A binder for this site on a carrier domain-containing protein has to satisfy several kinds of chemistry at once. The surface is mostly helical, with leucines and valines lying among hydroxyl, amide and charged groups. Covering the hydrophobic side chains is favorable, but any polar group buried along with them loses its water and needs a new partner.

Target sequence: MPDAIETAARSALAQVLPQDLPPEAIDPDADLEHLGLTSLNKVLFLTSVCDRVQVGLHHFTEHDLAAMRTLGQVVTALSRHAEVH

Starting nanobody sequence: DVQLVESGGGLVQPGGSLRLSCAASGFTFSLYEMGWFRQAPGKEREFIGAIMPNGEPIYYEVSEKGRFTISRDNSKNTLYLQMNSLRPEDTAVYYCAAARIDSDGSMRYYWGQGTLVTVSS

Modelled complex:
């Protein structure tokens, strides 16, 4: 069953990827940069997901943000903070 | 100190046009990816588009029909958004944003306070 974090992340990603990919078709292991995600769009998409799932973006250092290179890594990182906070 | 200051918002009738500006200071503008997003009250952020340091634009769902054009002038440290054929659903606060991965691997990002655009007949 998809969790709310993954659903939010897929929806926000589909809005910013240059490809015509439906949210459910995004490969969670694909390198987001190779799919065309820019640094700016990454931070904007993460901000949107964080707002929707009520995780503060401030929990992530600048290196944490740069290290999230796949949809799966984003979901894992957000899930860790959602459980703690 | 880093500043991103949006201007050019206001009230416009449907079908009208507005040009937004974002004046940047406090960082090396030419090295940053720049872009625009918007948010209406009670709605999620919507991504409009981005423009790379080299001037190559990227447009997303909101702007993919050619109504919005992003440009930048690195000599003036200014980002622009030209909006044409405006509709009531374009009513929102429009924000400019900047981001870059620094040499130490950290992501630097900033965004401004926003400028209100109201499209109403």
């Amino acid at each position: 069953m998809p969790d709310a974090i993954e659903t939010a992340a897929r929806s926000a990603l589909a809005q910013v990827l240059p490809q015509d990919l439906p949210p459910e078709a995004i490969d969670p292991d694909a390198d987001l940069e190779h799919l065309g995600l820019t640094s700016l769009n990454k931070v904007l998409f993460l901000t949107s997901v964080c707002d929707r799932v009520q995780v503060g973006l401030h929990h992530f250092t600048e290196h944490d943000l740069a290290a999230m290179r796949t949809l799966g890594q984003v979901v894992t990182a957000l899930s860790r903070h959602a459980e703690v906070h | 100190d880093v500043q991103l200051v949006e201007s050019g918002g206001g009230l416009v009738q449907p079908g009208g046009s507005l040009r937004l500006s974002c004046a940047a200071s406090g960082f090396t503008f030419s090295l940053y990816e720049m872009g625009w997003f918007r948010q209406a009250p009670g709605k999620e952020r919507e991504f409009i588009g981005a423009i790379m340091p080299n001037g190559e634009p990227i447009y997303y769902e909101v702007s993919e029909k050619g109504r919005f054009t992003i440009s930048r002038d690195n000599s003036k440290n200014t980002l622009y958004l030209q909006m044409n054929s405006l509709r009531p659903e374009d009513t929102a606060v429009y924000y400019c944003a900047a981001a870059r991965i620094d040499s130490d691997g950290s992501m630097r990002y900033y965004w401004g306070q926003g400028t209100l655009v109201t499209v109403s007949s």

Residues are numbered sequentially along each chain, without an antibody numbering scheme. All structures and affinity changes here are predictions, with no measurements behind them. Each round makes one mutation in the nanobody and compares the variant with the parent, the best design up to that point.

In the starting model, the nanobody uses its three binding loops (CDR1, CDR2 and CDR3) and part of its framework. CDR1 and CDR2 meet the target around T38, CDR3 stretches from target S39 to A66, and framework side chains reach target V16, L44, D51 and R52, among others.

## Round 1: M34I

The M34I mutation in CDR1 is expected to leave affinity about the same. Methionine only grazes target L40, and isoleucine does likewise. Elsewhere, binder E33 gains contact with target L40 while binder Y60 loses contact with target L17. Exchanging hydrophobic residues at so marginal a contact seems to matter little, and M34 stays.

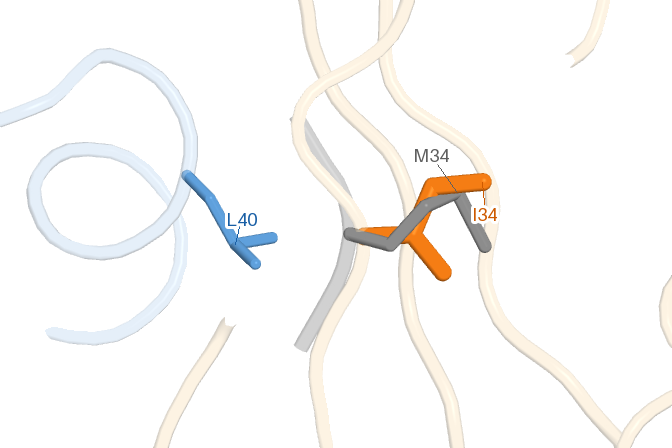
M34I is shown beside target L40, with the old side chain in gray, the new one in orange and the target residue in blue. Throughout, dashed lines are the polar contacts of just the one model drawn; the discussion ignores those that don't recur across predictions.

## Round 2: R108K

In CDR3, R108K is expected to enhance affinity. Arginine forms a salt bridge with target E62, and lysine keeps that bridge while also resting against the glutamate. The slimmer side chain may fit its partner more closely, although binder E33 loses a hydrogen bond to target S39. This variant becomes the parent.

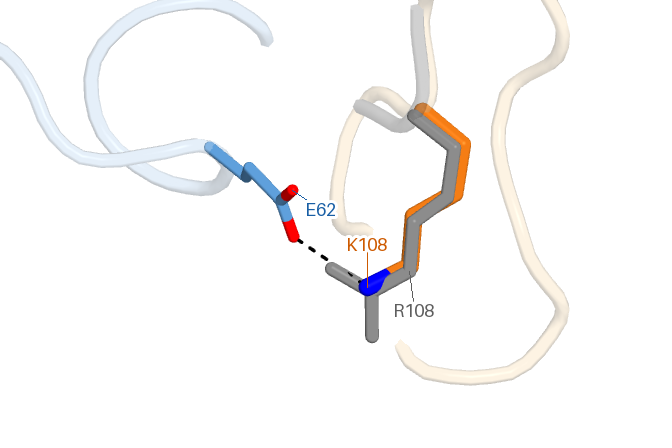
R108K is shown with target E62.

## Round 3: M34V

No appreciable change in affinity is expected from M34V. Valine, like methionine, just brushes target L40, and binder E33 recovers its hydrogen bond to target S39. Three hydrophobic side chains of different shape now behave alike, which suggests that position 34 contributes little directly. The parent is unchanged.

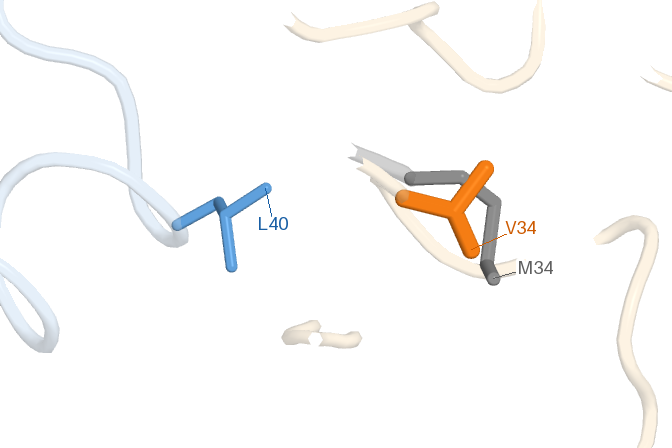
M34V is shown with target L40.

## Round 4: E33D

The CDR1 mutation E33D is expected to reduce affinity greatly. In the parent, the glutamate hydrogen-bonds to target T38 and to the backbone of S39 and L40, where a helix begins. Such a spot suits a carboxylate, because the first backbone NH groups of a helix lack partners within it.

The variant cannot be placed reliably on the target. Aspartate has the same charge but is one methylene shorter, so it probably fails to reach the same groups. E33 is retained.

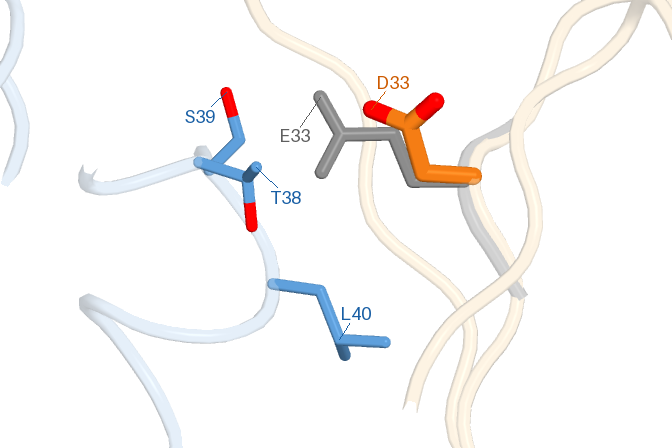
The E33D variant is laid onto the parent's pose, with target T38, S39 and L40.

## Round 5: Y109V

Affinity is expected to fall with Y109V in CDR3. The tyrosine lies across a hydrophobic patch formed by target V43, L57 and L65. The variant's position is uncertain, but a short, branched valine is unlikely to span the surface that an aromatic ring covers. The parent keeps Y109.

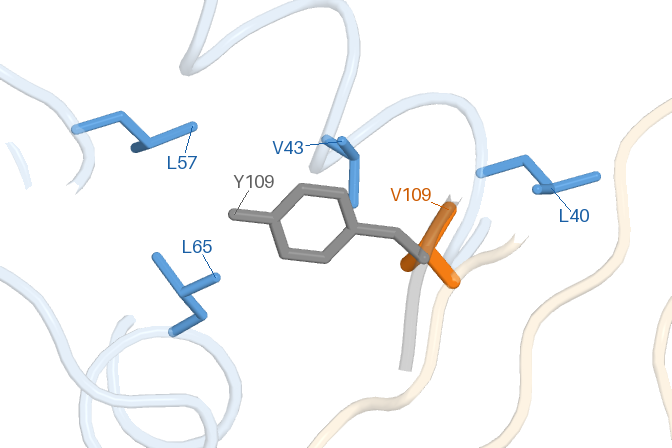
Y109V is shown with target L40, V43, L57 and L65.

## Round 6: M107K

A large loss of affinity is predicted for M107K. This CDR3 methionine nestles among target S39, K42, V43 and L65, while its backbone hydrogen-bonds to that of target E62. No dependable arrangement emerges for the variant. Lysine is similarly long and flexible, but it would bring a charge into largely nonpolar surroundings, close to the like charge of target K42. The mutation is dropped.

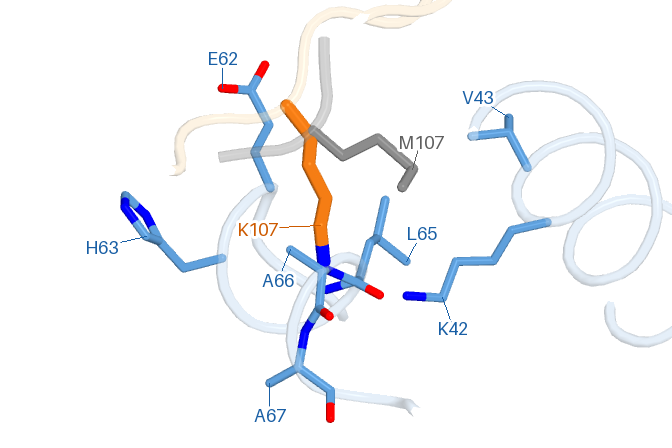
The M107K variant is laid onto the parent's pose, with target K42, V43, E62, H63, L65, A66 and A67.

## Round 7: A50D

With A50D in CDR2, expected affinity holds steady. Alanine makes only a glancing contact with target L40, whereas aspartate forms a hydrogen bond to target T38. Binder R45 meanwhile loses contact with target T47. The new bond may do no more than repay the cost of stripping water from a carboxylate, so an added interaction need not be a net gain. The parent stands.

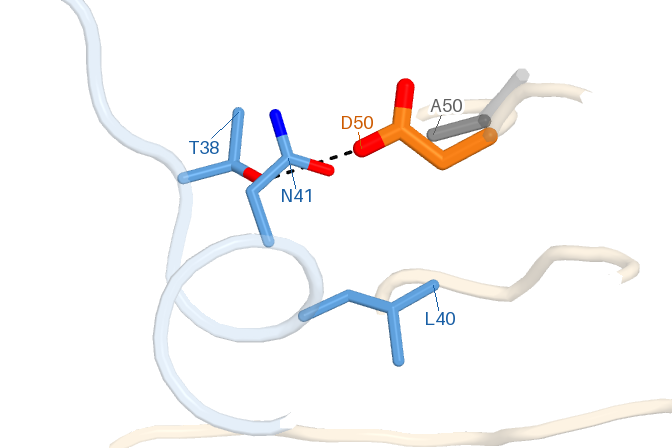
A50D is shown with target T38, L40 and N41.

## Round 8: R100Y

R100Y, in CDR3, is expected to reduce affinity. The arginine scarcely reaches target S39 and the variant has no reliable placement, so the contacts do not explain the loss. One possibility is that arginine helps shape the loop for its binder neighbors, such as A99. R100 remains.

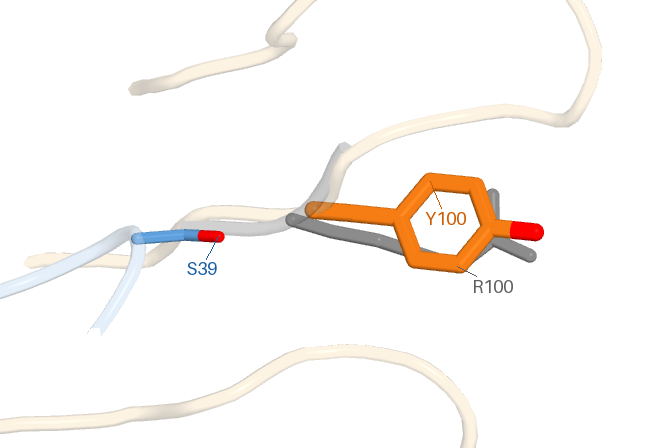
R100Y is shown with target S39.

## Round 9: M107D

The M107D mutation is expected to reduce affinity sharply. How this variant sits is unresolved, but aspartate is poorly equipped to replace methionine against target V43 and L65, and its charge would lie near target E62. Since both signs of charge fare badly, a need for nonpolar packing is a likelier explanation than any single repulsion. Methionine is kept.

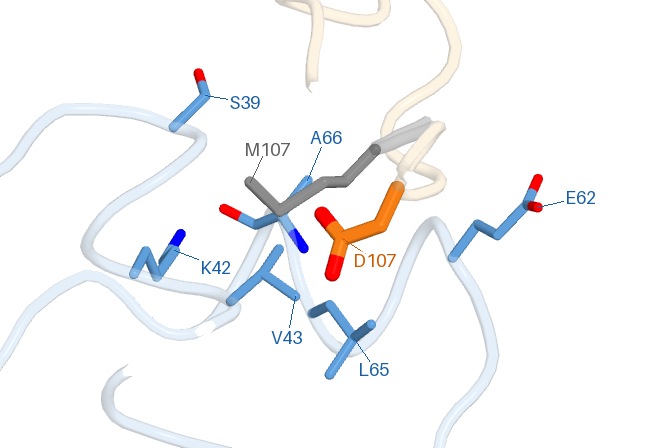
The M107D variant is laid onto the parent's pose, with target S39, K42, V43, E62, L65 and A66.

## Round 10: A97F

At the base of CDR3, A97F brings a steep drop in predicted affinity. Alanine lies just within reach of target L40, and the phenylalanine variant yields no trustworthy complex. A light contact does not imply room to grow: the ring may crowd the target or disturb the nanobody's own packing. A97 stays.

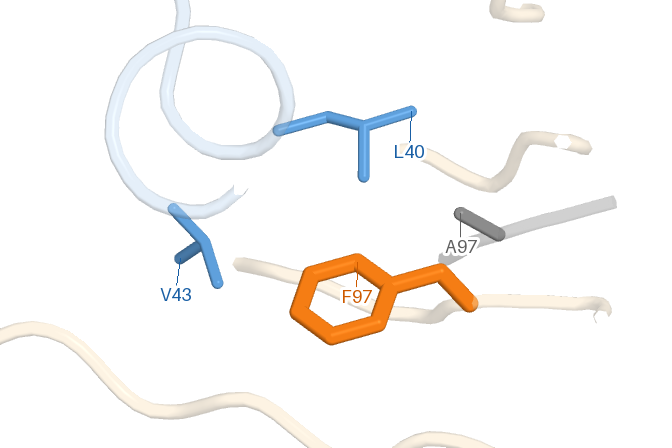
A97F is shown with target L40 and V43.

## Round 11: S106T

S106T is expected to have little effect on affinity. Serine and threonine at this CDR3 position both lie against target E62 and H63. Binder E33 gains a hydrogen bond to target S39, and binder I101 gains contact with target A66, but these bring no evident overall benefit. The extra methyl group appears tolerated, and the parent is unchanged.

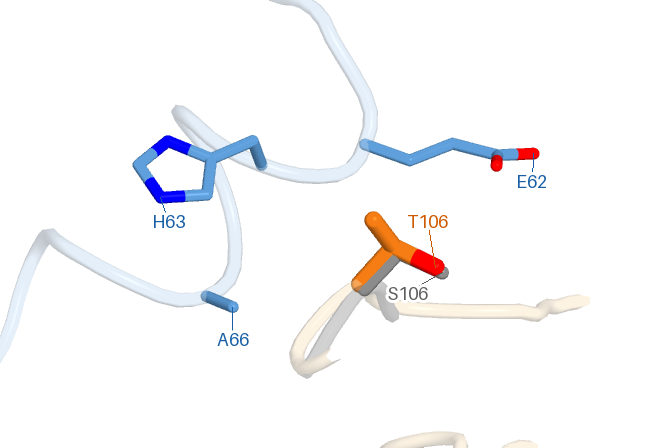
S106T is shown with target E62, H63 and A66.

## Round 12: S106A

At the same position, S106A is expected to enhance affinity. Alanine keeps the contact with target H63 and gives up the one with E62, while binder F47 loses contact with target L40 and N41. These losses do not account for an improvement. Removing a hydroxyl that makes no hydrogen bond to the target may help, or alanine may suit the loop's conformation. S106A joins R108K in the parent.

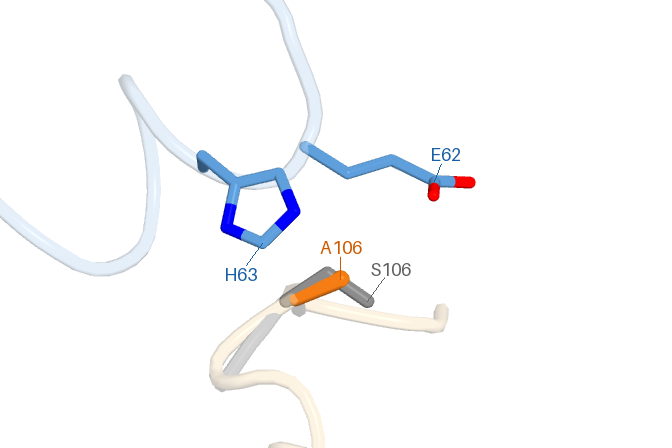
S106A is shown with target E62 and H63.

## Round 13: E33V

Lower affinity is predicted for E33V. Valine cannot make the glutamate's hydrogen bonds to target T38 and the backbone of S39 and L40. The nanobody instead sits differently, with valine against target L40 and L44, and this hydrophobic contact apparently does not compensate. Taken with E33D, the result suggests that both reach and hydrogen bonding matter, and E33 is kept.

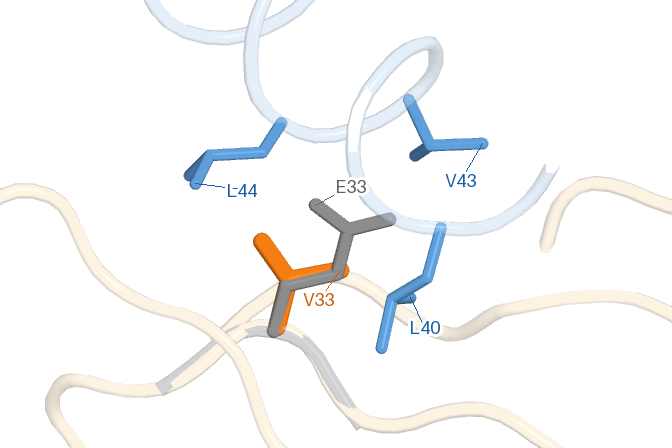
E33V is shown with the parent laid onto the variant's pose, beside target L40, V43 and L44.

## Round 14: A106N

A106N leaves expected affinity essentially where it is. Asparagine leans on target E62 in place of alanine's contact with H63, and binder M107 loses contact with target K42. Because a larger, polar residue does about as well as alanine, neither small size nor hydrophobicity alone explains the gain in round 12. The parent retains A106.

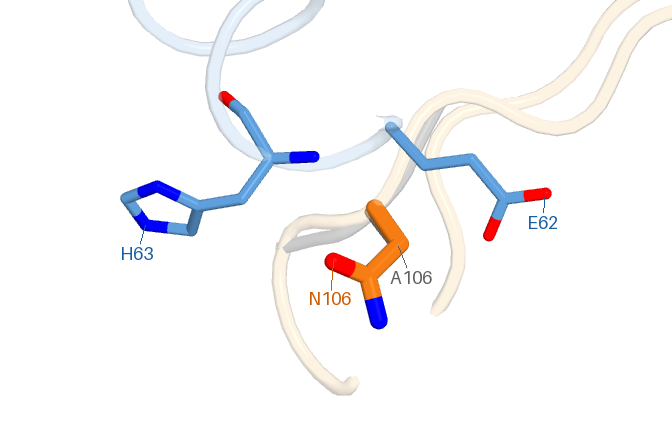
A106N is shown with target E62 and H63.

## Round 15: A50M

The A50M mutation is expected to enhance affinity. Where alanine only skims target L40 and N41, methionine makes full contact with both and with T38. Its long, flexible side chain probably fills spare space without the desolvation cost of the aspartate in round 7. That seems to outweigh the contacts lost between binder Y60 and target N41 and between binder M107 and target K42. A50M is carried forward.

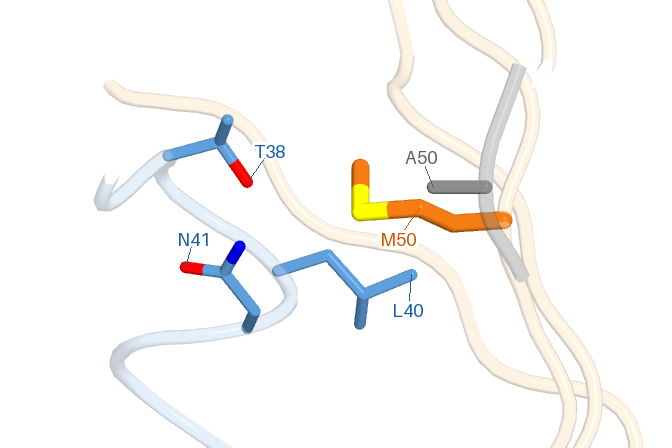
A50M is shown with target T38, L40 and N41.

## Round 16: Y109K

Y109K is expected to reduce affinity severely. Lysine contacts target V43 and L44, abandoning L57 and L65, which the tyrosine ring covers. Other contacts shift too: binder R45 loses its salt bridge to target D51, binder I101 leaves target A66, and binder D104 loses its backbone hydrogen bond to target H63. A new contact between binder I58 and target P18 is evidently little compensation.

As with valine, the likely problem is the loss of a broad hydrophobic face, here compounded by a charge. Y109 is retained.

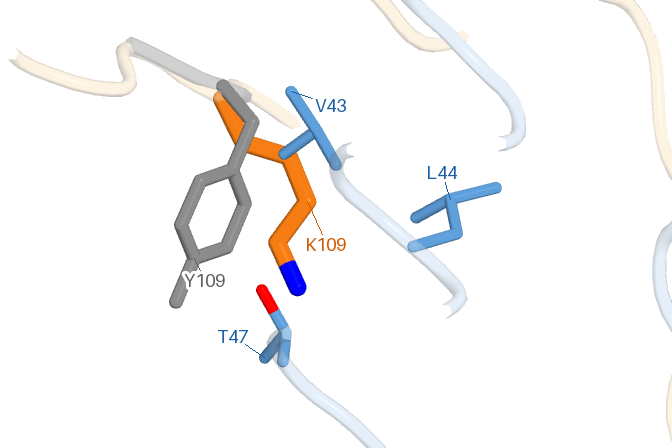
Y109K is shown with the parent laid onto the variant's pose, beside target V43, L44 and T47.

## Round 17: M107N

Much weaker binding is predicted for M107N. In the current parent, methionine fits against target S39, V43, L65 and A66, while the variant's contacts cannot be assigned with confidence. Asparagine is neutral, so charge alone cannot explain the losses at this position. All three substitutions are consistent with a need for a long, nonpolar side chain, and M107 stays.

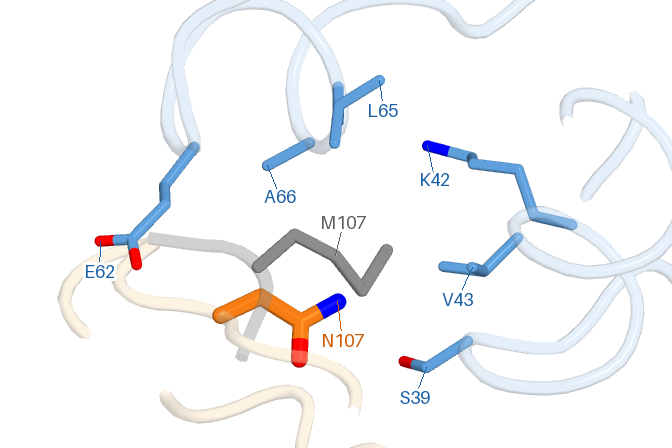
The M107N variant is laid onto the parent's pose, with target S39, K42, V43, E62, L65 and A66.

## Round 18: R100G

R100G is expected to reduce affinity by a wide margin. Again, arginine's faint contact with target S39 offers no explanation, and the variant's placement is uncertain. If arginine supports the shape of CDR3, tyrosine might replace it imperfectly, whereas glycine would remove the support and loosen the backbone as well. The mutation is not kept.

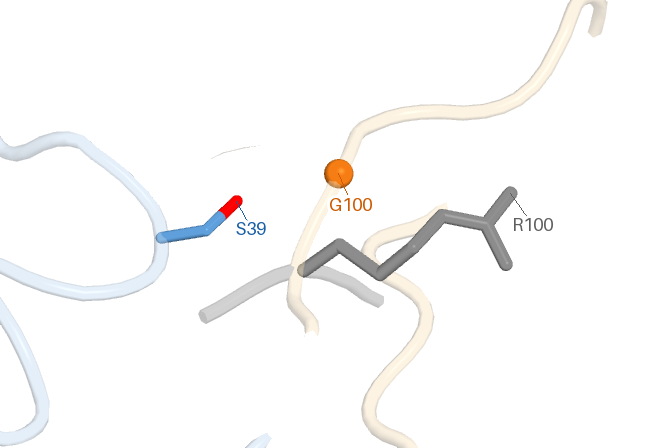
R100G is shown with target S39.

## Round 19: G105D

Predicted affinity is about the same after G105D in CDR3. Glycine and aspartate both stay at the fringe of target E62, H63 and A66, and binder M50 loses contact with target T38. The added carboxylate may remain in water, where it would cost and contribute little. G105 is retained.

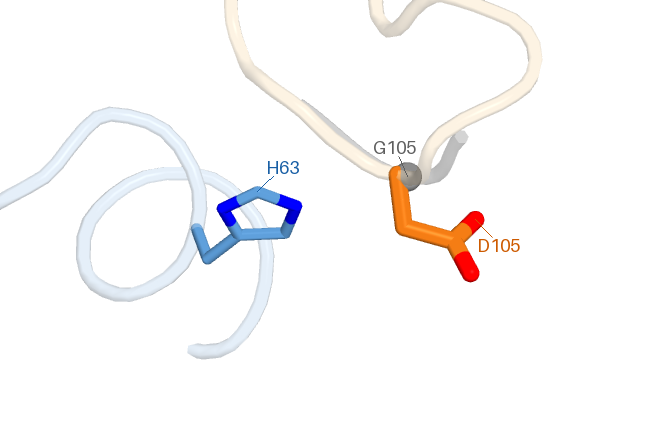
G105D is shown with target H63.

## The resulting design

The best design is the variant from round 15, which carries A50M, S106A and R108K. Together these mutations are expected to enhance affinity greatly over the start, although confidence in the modelled interface is only moderate.

Final nanobody sequence: DVQLVESGGGLVQPGGSLRLSCAASGFTFSLYEMGWFRQAPGKEREFIGMIMPNGEPIYYEVSEKGRFTISRDNSKNTLYLQMNSLRPEDTAVYYCAAARIDSDGAMKYYWGQGTLVTVSS

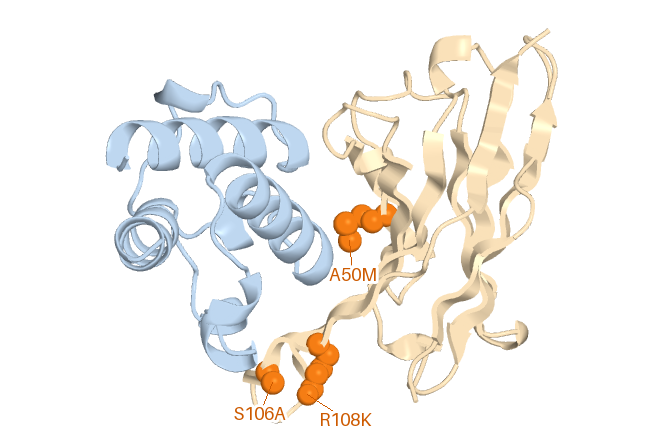
The whole final complex is shown with the target in pale blue, the nanobody in pale orange and the side chains that differ from the start as orange spheres.

The predictions favor a binder that combines a precisely placed polar group with broad hydrophobic cover. Binder position 33 calls for glutamate, long enough to reach target T38 and the backbone of S39 and L40. Position 107 calls for a long, nonpolar side chain such as methionine, and position 109 for a broad ring such as tyrosine, together covering target V43, L57, L65 and A66. In the model, framework residues F37, F47, Y60 and W111 extend this cover, and binder E44 and R45 pair with target R52 and D51, respectively, though no round tests them.

Around this core, the favored binder residues are methionine at 50, against target T38, L40 and N41, lysine at 108, opposite target E62, and alanine or asparagine at 106. Positions 34 and 105 tolerate the changes tried. The predictions argue against shortening or removing the acidic side chain at 33, placing charged or polar residues at 107, exchanging the ring at 109 for a small or charged group, and adding a bulky ring at 97. They also favor keeping binder R100, which appears to matter far more than its slight contact with the target would suggest.